User: The target is YbaK, a Cys-tRNA(Pro)/Cys-tRNA(Cys) deacylase, with this sequence: MGNFEEKLIQYMCHHHIAAKHLTFQESCHSVEEAARAANALPEDLVKNICLIDEHDNLIVAIVKGEDKVDPAKISKLLNIKKPRTAKPEEILEKTGYICGGVPSFGYAAVYLIDAMVMEKDIVYSGGGSQNSLVKISPQELLRANGGKVADIRK

The starting design is a 76-residue minibinder: GQKEIIQKFIDENNSILSALSKDEVEEIMEKFAEENGYELYGVLQDDEYTYVYFVDQENDDEDFKEYLVFKIKRKQ

Here is the predicted structure of the unmutated complex.
Amino acid sequence: MGNFEEKLIQYMCHHHIAAKHLTFQESCHSVEEAARAANALPEDLVKNICLIDEHDNLIVAIVKGEDKVDPAKISKLLNIKKPRTAKPEEILEKTGYICGGVPSFGYAAVYLIDAMVMEKDIVYSGGGSQNSLVKISPQELLRANGGKVADIRK
Amino acid sequence: GQKEIIQKFIDENNSILSALSKDEVEEIMEKFAEENGYELYGVLQDDEYTYVYFVDQENDDEDFKEYLVFKIKRKQ
Repeated sequence: MGNFEEKLIQYMCHHHIAAKHLTFQESCHSVEEAARAANALPEDLVKNICLIDEHDNLIVAIVKGEDKVDPAKISKLLNIKKPRTAKPEEILEKTGYICGGVPSFGYAAVYLIDAMVMEKDIVYSGGGSQNSLVKISPQELLRANGGKVADIRK
Repeated sequence: GQKEIIQKFIDENNSILSALSKDEVEEIMEKFAEENGYELYGVLQDDEYTYVYFVDQENDDEDFKEYLVFKIKRKQ
């Protein structure tokens, strides 16, 4: 078990997060890879899109794997200029997790959860590494990250 | 597609890439990206792996770019 996976598992235990951490031999970087590894439907995967605002603050937009984030909706919701995609170095520095394994909680960020994610019974999110996922209800995901539910997908 | 082309290049040059620093891998990957019309997103390195990120042009989003990630096990 790698350092990122261990860090996230310890965080989940300490904060009593009602979720299951799953580790795989296969890569879980892409939506297709993650669905295959977890024997899950691709529509149950979520992406953690890491964005940087004009003040160098981290915004994490959580959408279903099939969806894309709409910058105009984020700008309007937060009353900010269009944020940019975070670079891998910024992701590691600001989240403490490797790009491609970023979880939906466990680090300081402005979390935005797309309304359609909340319609699912169970979702799979990044597990801290490229070989891991967290199986969690959207309600527990929201509790864990303290984010805002909004319409943010295209 | 793009993923297979990048993976093939990494596989063909693995012995060299596995022994290089972050900056040296980045230089090689930047040249490869230019030659193929790809955009290198970034290179990270920890004790065990070098991670190479490209903009995913086949699933590209004009607003928020998505990426492909490749791992190279470092020679120890």

Where does it sit?

Expert: The binder's strands lie against target P88, E89, I98, C99 and Q130. An acidic binder loop reaches target lysines K47, K68, K82 and K154, and sets binder F64 against a nonpolar patch around target P71. All structures and binding outcomes here are predictions, with no measurements behind them.

User: Would F64T strengthen how the binder grips the target?

Expert: No, predicted binding stays roughly where it was. In the binder's loop, F64 rests against target L51, V69, P71 and P83, while the smaller threonine reaches only P71. New contacts elsewhere, including a hydrogen bond from binder Q7 to target H29, may compensate. The starting design remains the running best.

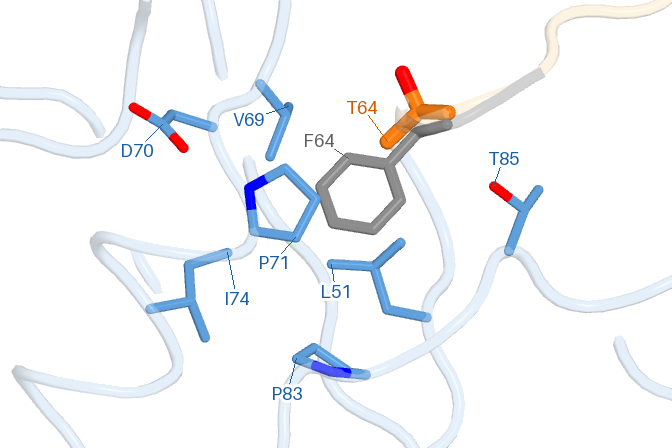
F64T beside target L51, V69, P71 and P83, with the old side chain gray, the new one orange and target residues blue. Throughout, dashed lines are the polar contacts of just the one model drawn; only those that persist from model to model count as bonds in the text.

User: Is D46P harmful or helpful?

Expert: Helpful, according to the prediction. The loop aspartate has no lasting target contact, whereas proline settles against target F4 and L92. Its nonpolar ring probably suits those helix residues better than a charge does, and may also stiffen the loop. D46P is carried forward.

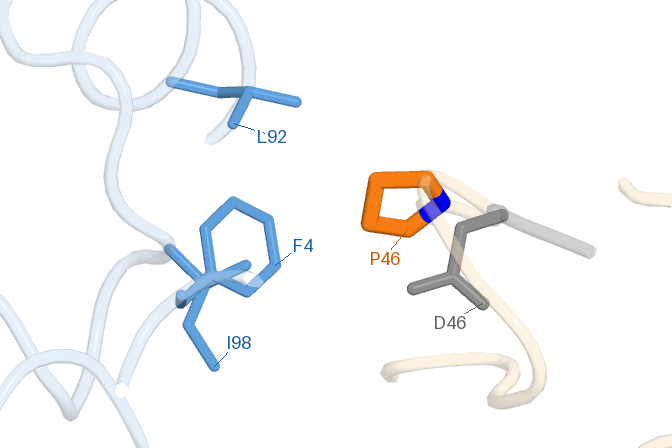
D46P with target F4, L92 and I98.

User: How does the K71N candidate fare compared with the running best?

Expert: It is predicted to fare about equally. On the binder's third strand, K71 touches target Q130 and hydrogen-bonds to N131. Asparagine bonds to Q130 instead, so one polar contact seems to replace another. The edit is not kept.

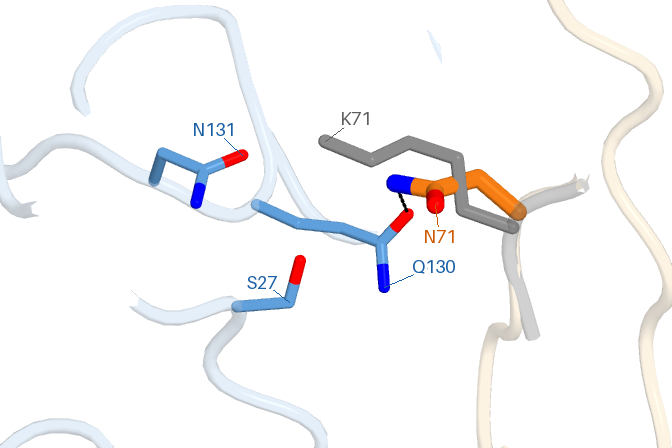
K71N near target S27, Q130 and N131.

User: Does K71V make this binder stickier to the target?

Expert: Yes, stickier in the model. Valine stays against target Q130 but gives up the bond to N131, and binder Y41 loses its bond to the backbone of target A86. Binder E66 gains packing against target K47, but the contacts hardly explain the improvement. Valine's preference for strands may contribute. K71V joins D46P in the running best.

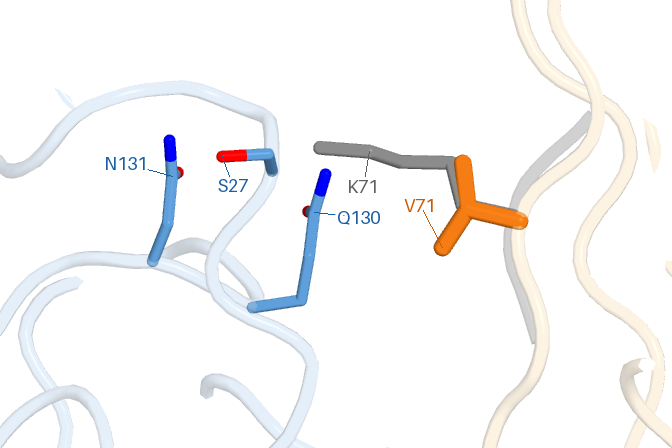
K71V near target S27, Q130 and N131.

User: What's L44Y likely to do to binding?

Expert: Diminish it greatly, the prediction says. On the binder's first strand, leucine fits against target P88 and E89, while tyrosine holds no stable contact. The larger, more rigid ring probably cannot use the same space. L44 stays.

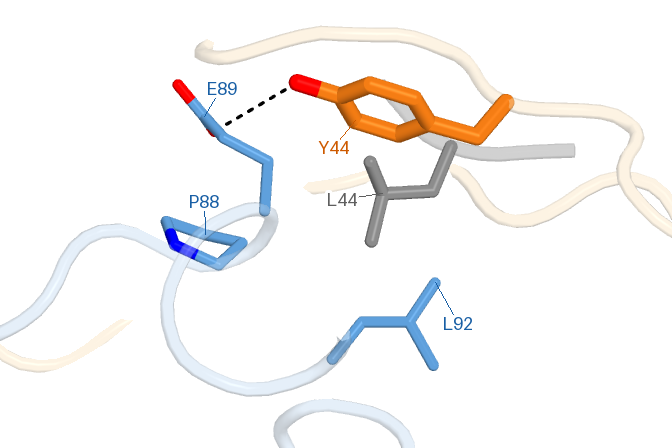
L44Y with target P88, E89 and L92.

User: How would binding shift if the binder took on D63L?

Expert: It is expected to weaken sharply. Binder D63, in the acidic loop, touches target P71 and forms salt bridges with K82 and K154. Leucine cannot pair with those lysines, a plausible cause, though this candidate's placement is too uncertain to describe new contacts. D63 stays.

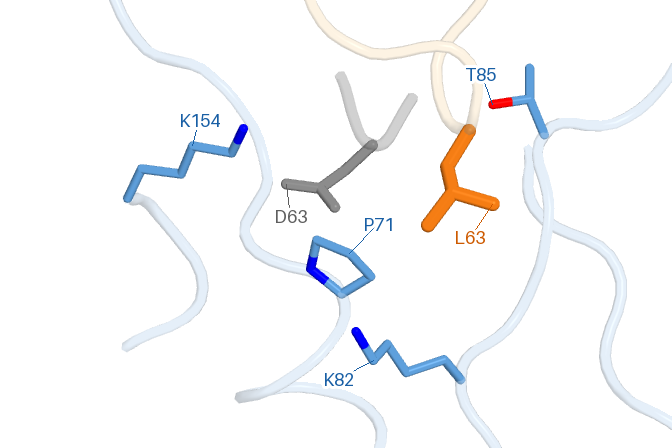
D63L with target P71, K82 and K154.

User: Would Y53F strengthen the binder's grip?

Expert: No, it greatly weakens the predicted grip. On the binder's second strand, Y53 lies against target P88 and C99 and hydrogen-bonds to the C99 backbone. Phenylalanine lacks only the hydroxyl, yet keeps none of these contacts, suggesting that the bond holds the ring in place. The edit is dropped.

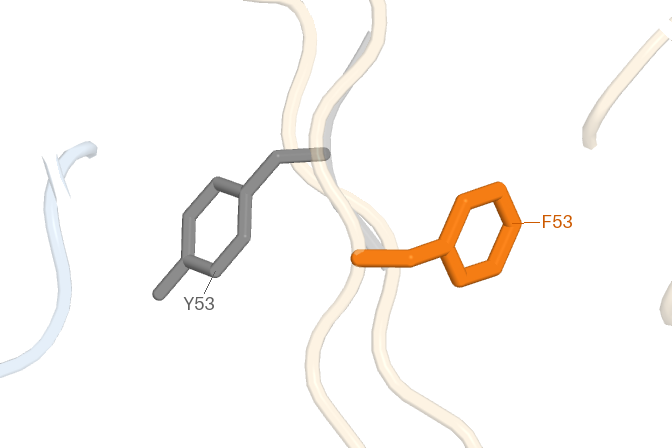
Y53F, with the old binder laid onto the new pose and no target residue close enough to draw.

User: Is Y53Q harmful or helpful?

Expert: Harmful, as modelled. Glutamine still reaches target P88 but loses both the packing and the backbone bond at C99. Being polar is apparently not enough without tyrosine's reach and shape. Y53 stays.

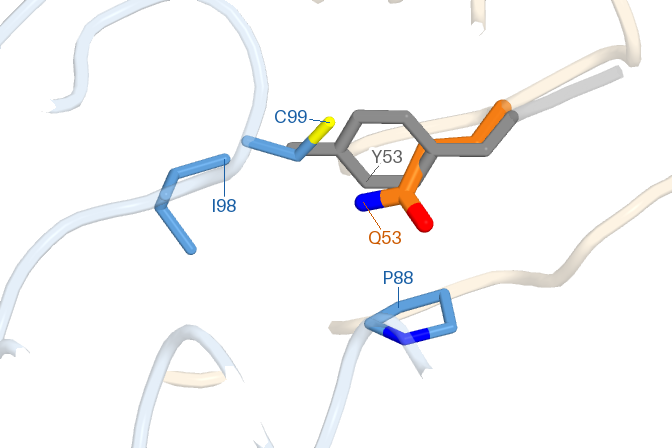
Y53Q with target P88, I98 and C99.

User: How does a candidate combining Y41A, F64Y and V69Q fare against the running best?

Expert: It is predicted to fare far worse. On the binder's first strand, Y41 leans on target K87 and P88, whereas alanine only grazes P88 and E89. Binder Y64 keeps target V69 and P71 but trades L51, P83 and R84 for I49 and K68. On the third strand, binder Q69 touches target H29 and bonds to Q130, where valine has no lasting contact. The binder also shifts position, and no single edit can be blamed from this candidate. None is kept.

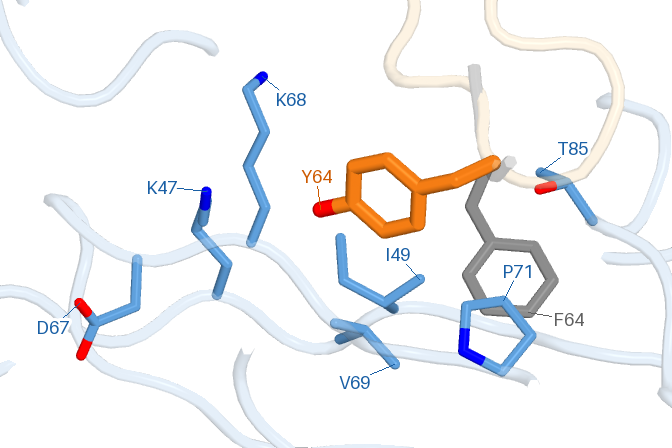
F64Y in this combination, with target I49, K68, V69 and P71.

User: Do Y41A, F64Y and I72V together make the binder stickier?

Expert: No, far less sticky in the model. Binder A41 only brushes target P88, Y64 makes the same exchange of partners, and third-strand position 72 has no lasting contact before or after. The binder shifts again, and its Y53 comes off target P88. Suspicion falls on the two shared edits, without separating them. The running best is unchanged.

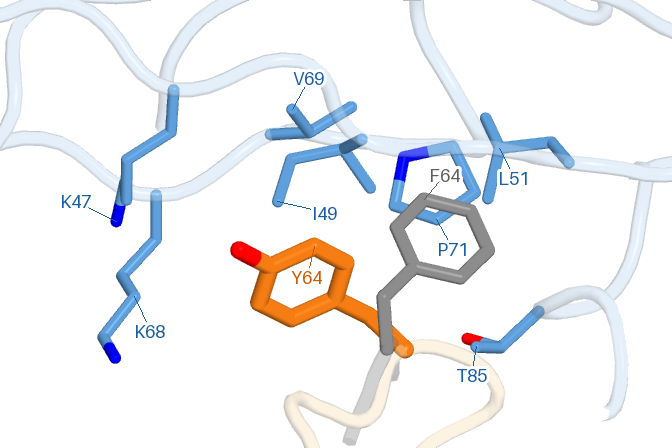
F64Y in this candidate, with target I49, L51, K68, V69 and P71.

User: What's Y41F likely to do to binding?

Expert: Likely diminish it, by the prediction. Phenylalanine meets target K87 and P88 just as tyrosine does, so the local contacts don't explain the drop. Some packing disappears elsewhere, including binder F64 against target P83 and binder E66 against target K47. The edit is not kept.

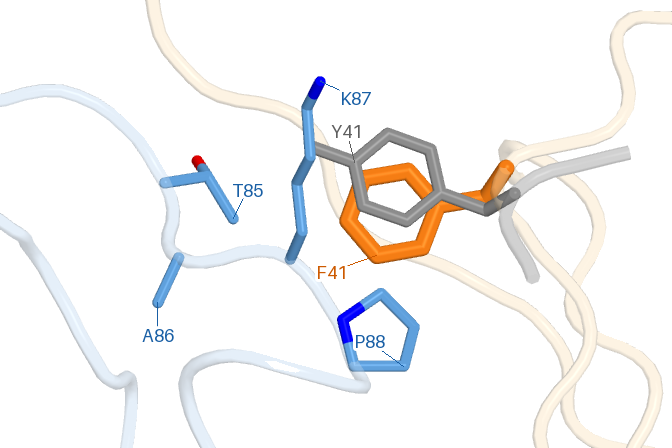
Y41F with target A86, K87 and P88.

User: How would binding shift with F64N?

Expert: It is predicted to weaken. Asparagine touches target K68 and V69 and bonds to the V69 backbone, but gives up L51, P71, P83 and R84. Since threonine is tolerated here in the starting design, losing the ring is unlikely to be the whole reason. Losing target P71, which threonine retains, may matter. The edit is dropped.

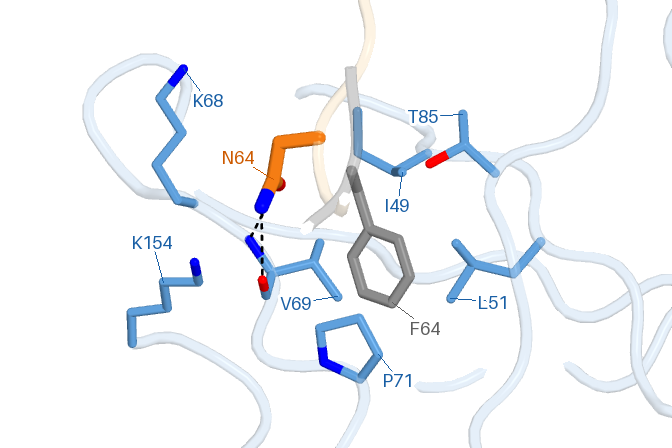
F64N with target L51, K68, V69 and P71.

User: Would Y41A alone strengthen the grip?

Expert: No, the computed grip is much weaker. Alanine loses the ring's contacts with target K87 and P88. Binder P46, Y51 and Y53 also come away from target L92, I98 and P88, respectively, so the ring seems to help seat the strands. This edit could account for the losses in both combinations, and it is not kept.

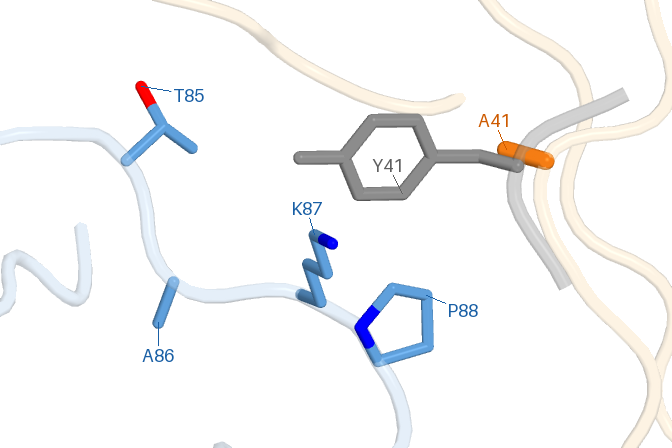
Y41A with target A86, K87 and P88.

User: Is D47N harmful or helpful?

Expert: Neither, going by the prediction. This binder loop position only skims target F4, whether it holds aspartate or asparagine, so its charge seems to matter little. D47 stays.

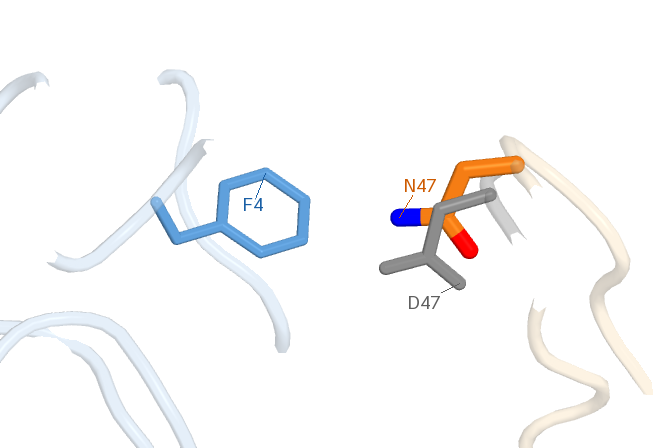
D47N beside target F4.

User: How does the L44T candidate compare with the running best?

Expert: It fares far worse in the model. Threonine loses leucine's contacts with target P88 and E89. Binder P46 also leaves target F4 and L92, and binder Y53 loses its bond to target C99. With both a smaller and a larger replacement losing contact, leucine's size and nonpolar shape look important. L44 stays.

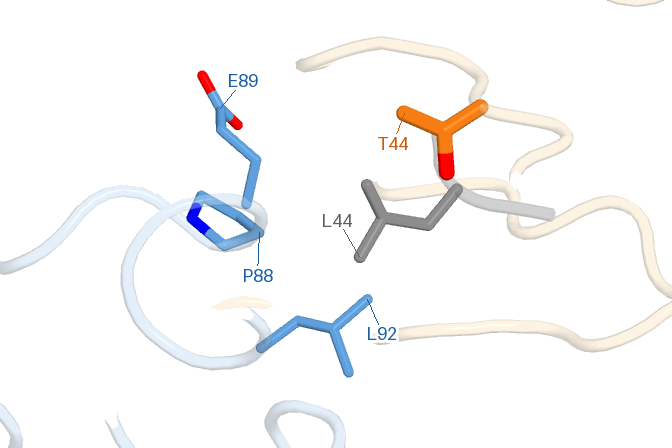
L44T with target P88, E89 and L92.

User: Does D63Y make the binder stickier?

Expert: No, it is predicted to be less sticky. Tyrosine lies against target P71 and K82, but the salt bridges to K82 and K154 are gone. Together with D63L, this suggests that packing cannot replace the negative charge here. D63 stays.

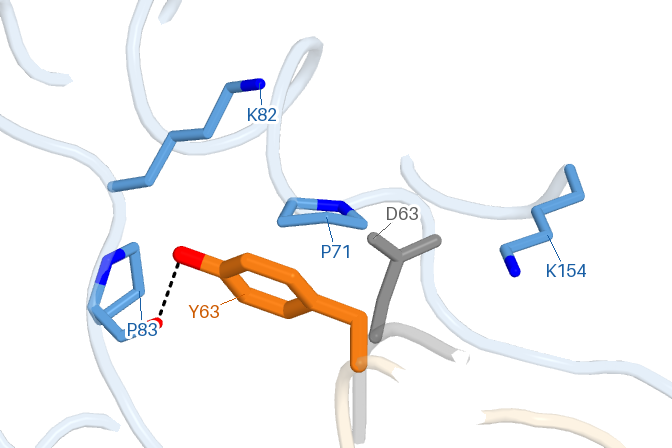
D63Y with target P71, K82 and K154.

User: What's F64Y alone likely to do to binding?

Expert: Likely enhance it, the model says. Tyrosine keeps target V69 and P71, exchanges L51, P83 and R84 for I49, and hydrogen-bonds to the V69 backbone. It thus combines the P71 contact that threonine keeps with the backbone bond that asparagine makes, which may explain the gain. Binder Y41 also picks up a bond to target E89. F64Y joins D46P and K71V.

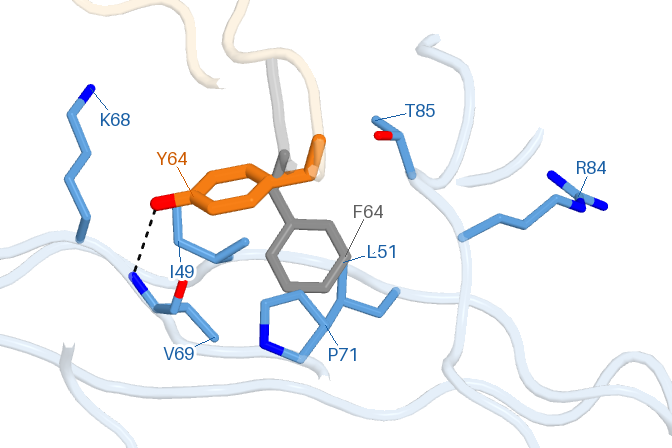
F64Y with target I49, L51, V69 and P71.

User: How would binding shift if the binder took on Y41R, D61Q and E66Y?

Expert: It is expected to weaken greatly. In the running best, binder Y41 touches target P88 and bonds to E89. In the binder's loop, D61 forms a salt bridge with target K154, and E66 with target K47 and K68. The candidate has no reliable placement, so its new contacts are unknown. Removing two acids that face lysines is plausibly costly, but the edits' effects cannot be separated. None is kept.

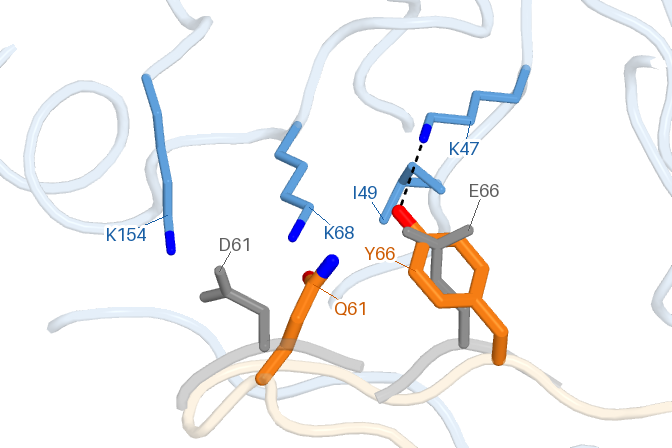
E66Y and D61Q with target K47, I49, K68 and K154.

User: Would Q7R, Y41A and N59D together strengthen the grip?

Expert: Yes, they strengthen predicted binding. On the binder's first helix, Q7 touches target H29, and arginine turns that into a hydrogen bond. In the loop, binder N59 has a backbone hydrogen bond to target K68, whereas aspartate lies against that lysine and forms a salt bridge. Binder A41 keeps target P88 but loses E89. Elsewhere, binder L44 gains target L92, and binder P46 regains target F4.

The added acid plausibly suits this lysine-rich surface, but no edit can take the credit alone. Y41A is very damaging by itself in an earlier running best, so its cost may be offset or altered here. All three edits are carried forward.

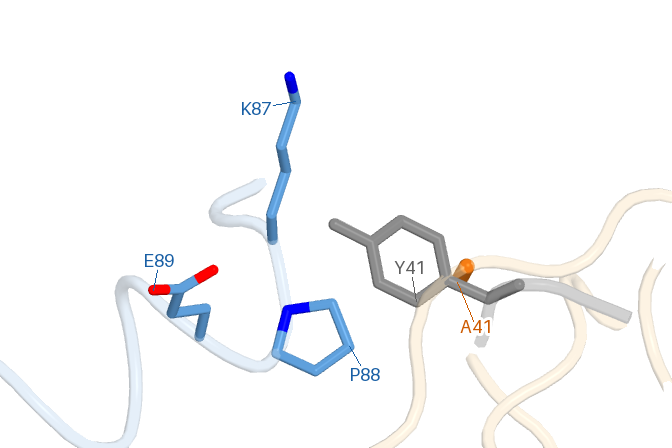
Y41A in this combination, with target K87, P88 and E89.

User: Which design is best overall?

Expert: The one carrying Q7R, Y41A, D46P, N59D, F64Y and K71V: GQKEIIRKFIDENNSILSALSKDEVEEIMEKFAEENGYELAGVLQPDEYTYVYFVDQEDDDEDYKEYLVFVIKRKQ

It is predicted to bind far better than the start, and its interface is modelled with confidence.

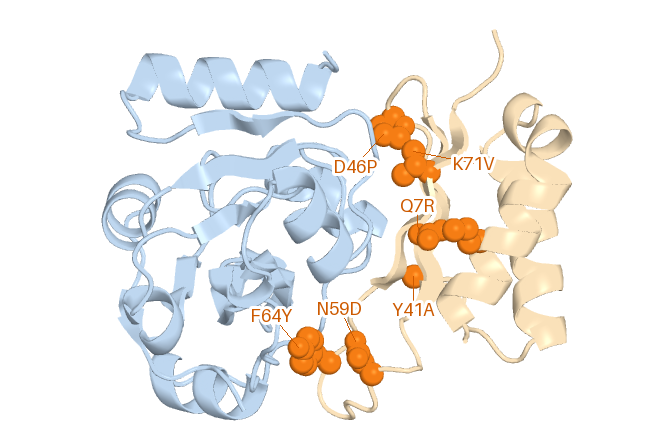
The whole final complex, with the target pale blue, the binder pale orange and side chains that differ from the start as orange spheres.

User: What does this target want from a binder?

Expert: The predictions favor an acidic binder loop facing the target's lysines: D59 at K68, D61 at K154, D63 at K82 and K154, and E66 at K47 and K68. The evidence is most direct for binder D63. Within that loop, they favor tyrosine at 64, which both covers target P71 and bonds to the backbone of target V69.

Along the binder's strands and the adjoining loop, they favor leucine at 44 against target P88, E89 and L92, proline at 46 against target F4 and L92, and tyrosine at 53 to reach the backbone of target C99. Valine is preferred at binder 71, for less clear reasons. Binder R7 and D59 are supported only as part of a combination.

The predictions argue against removing the charge at binder 63, replacing Y53 even with phenylalanine, or swapping L44 for a bulky aromatic or a small polar residue. Binder position 41 depends on context: tyrosine beats phenylalanine and alanine as single edits, and alanine appears in an improved candidate only alongside R7, D59 and Y64.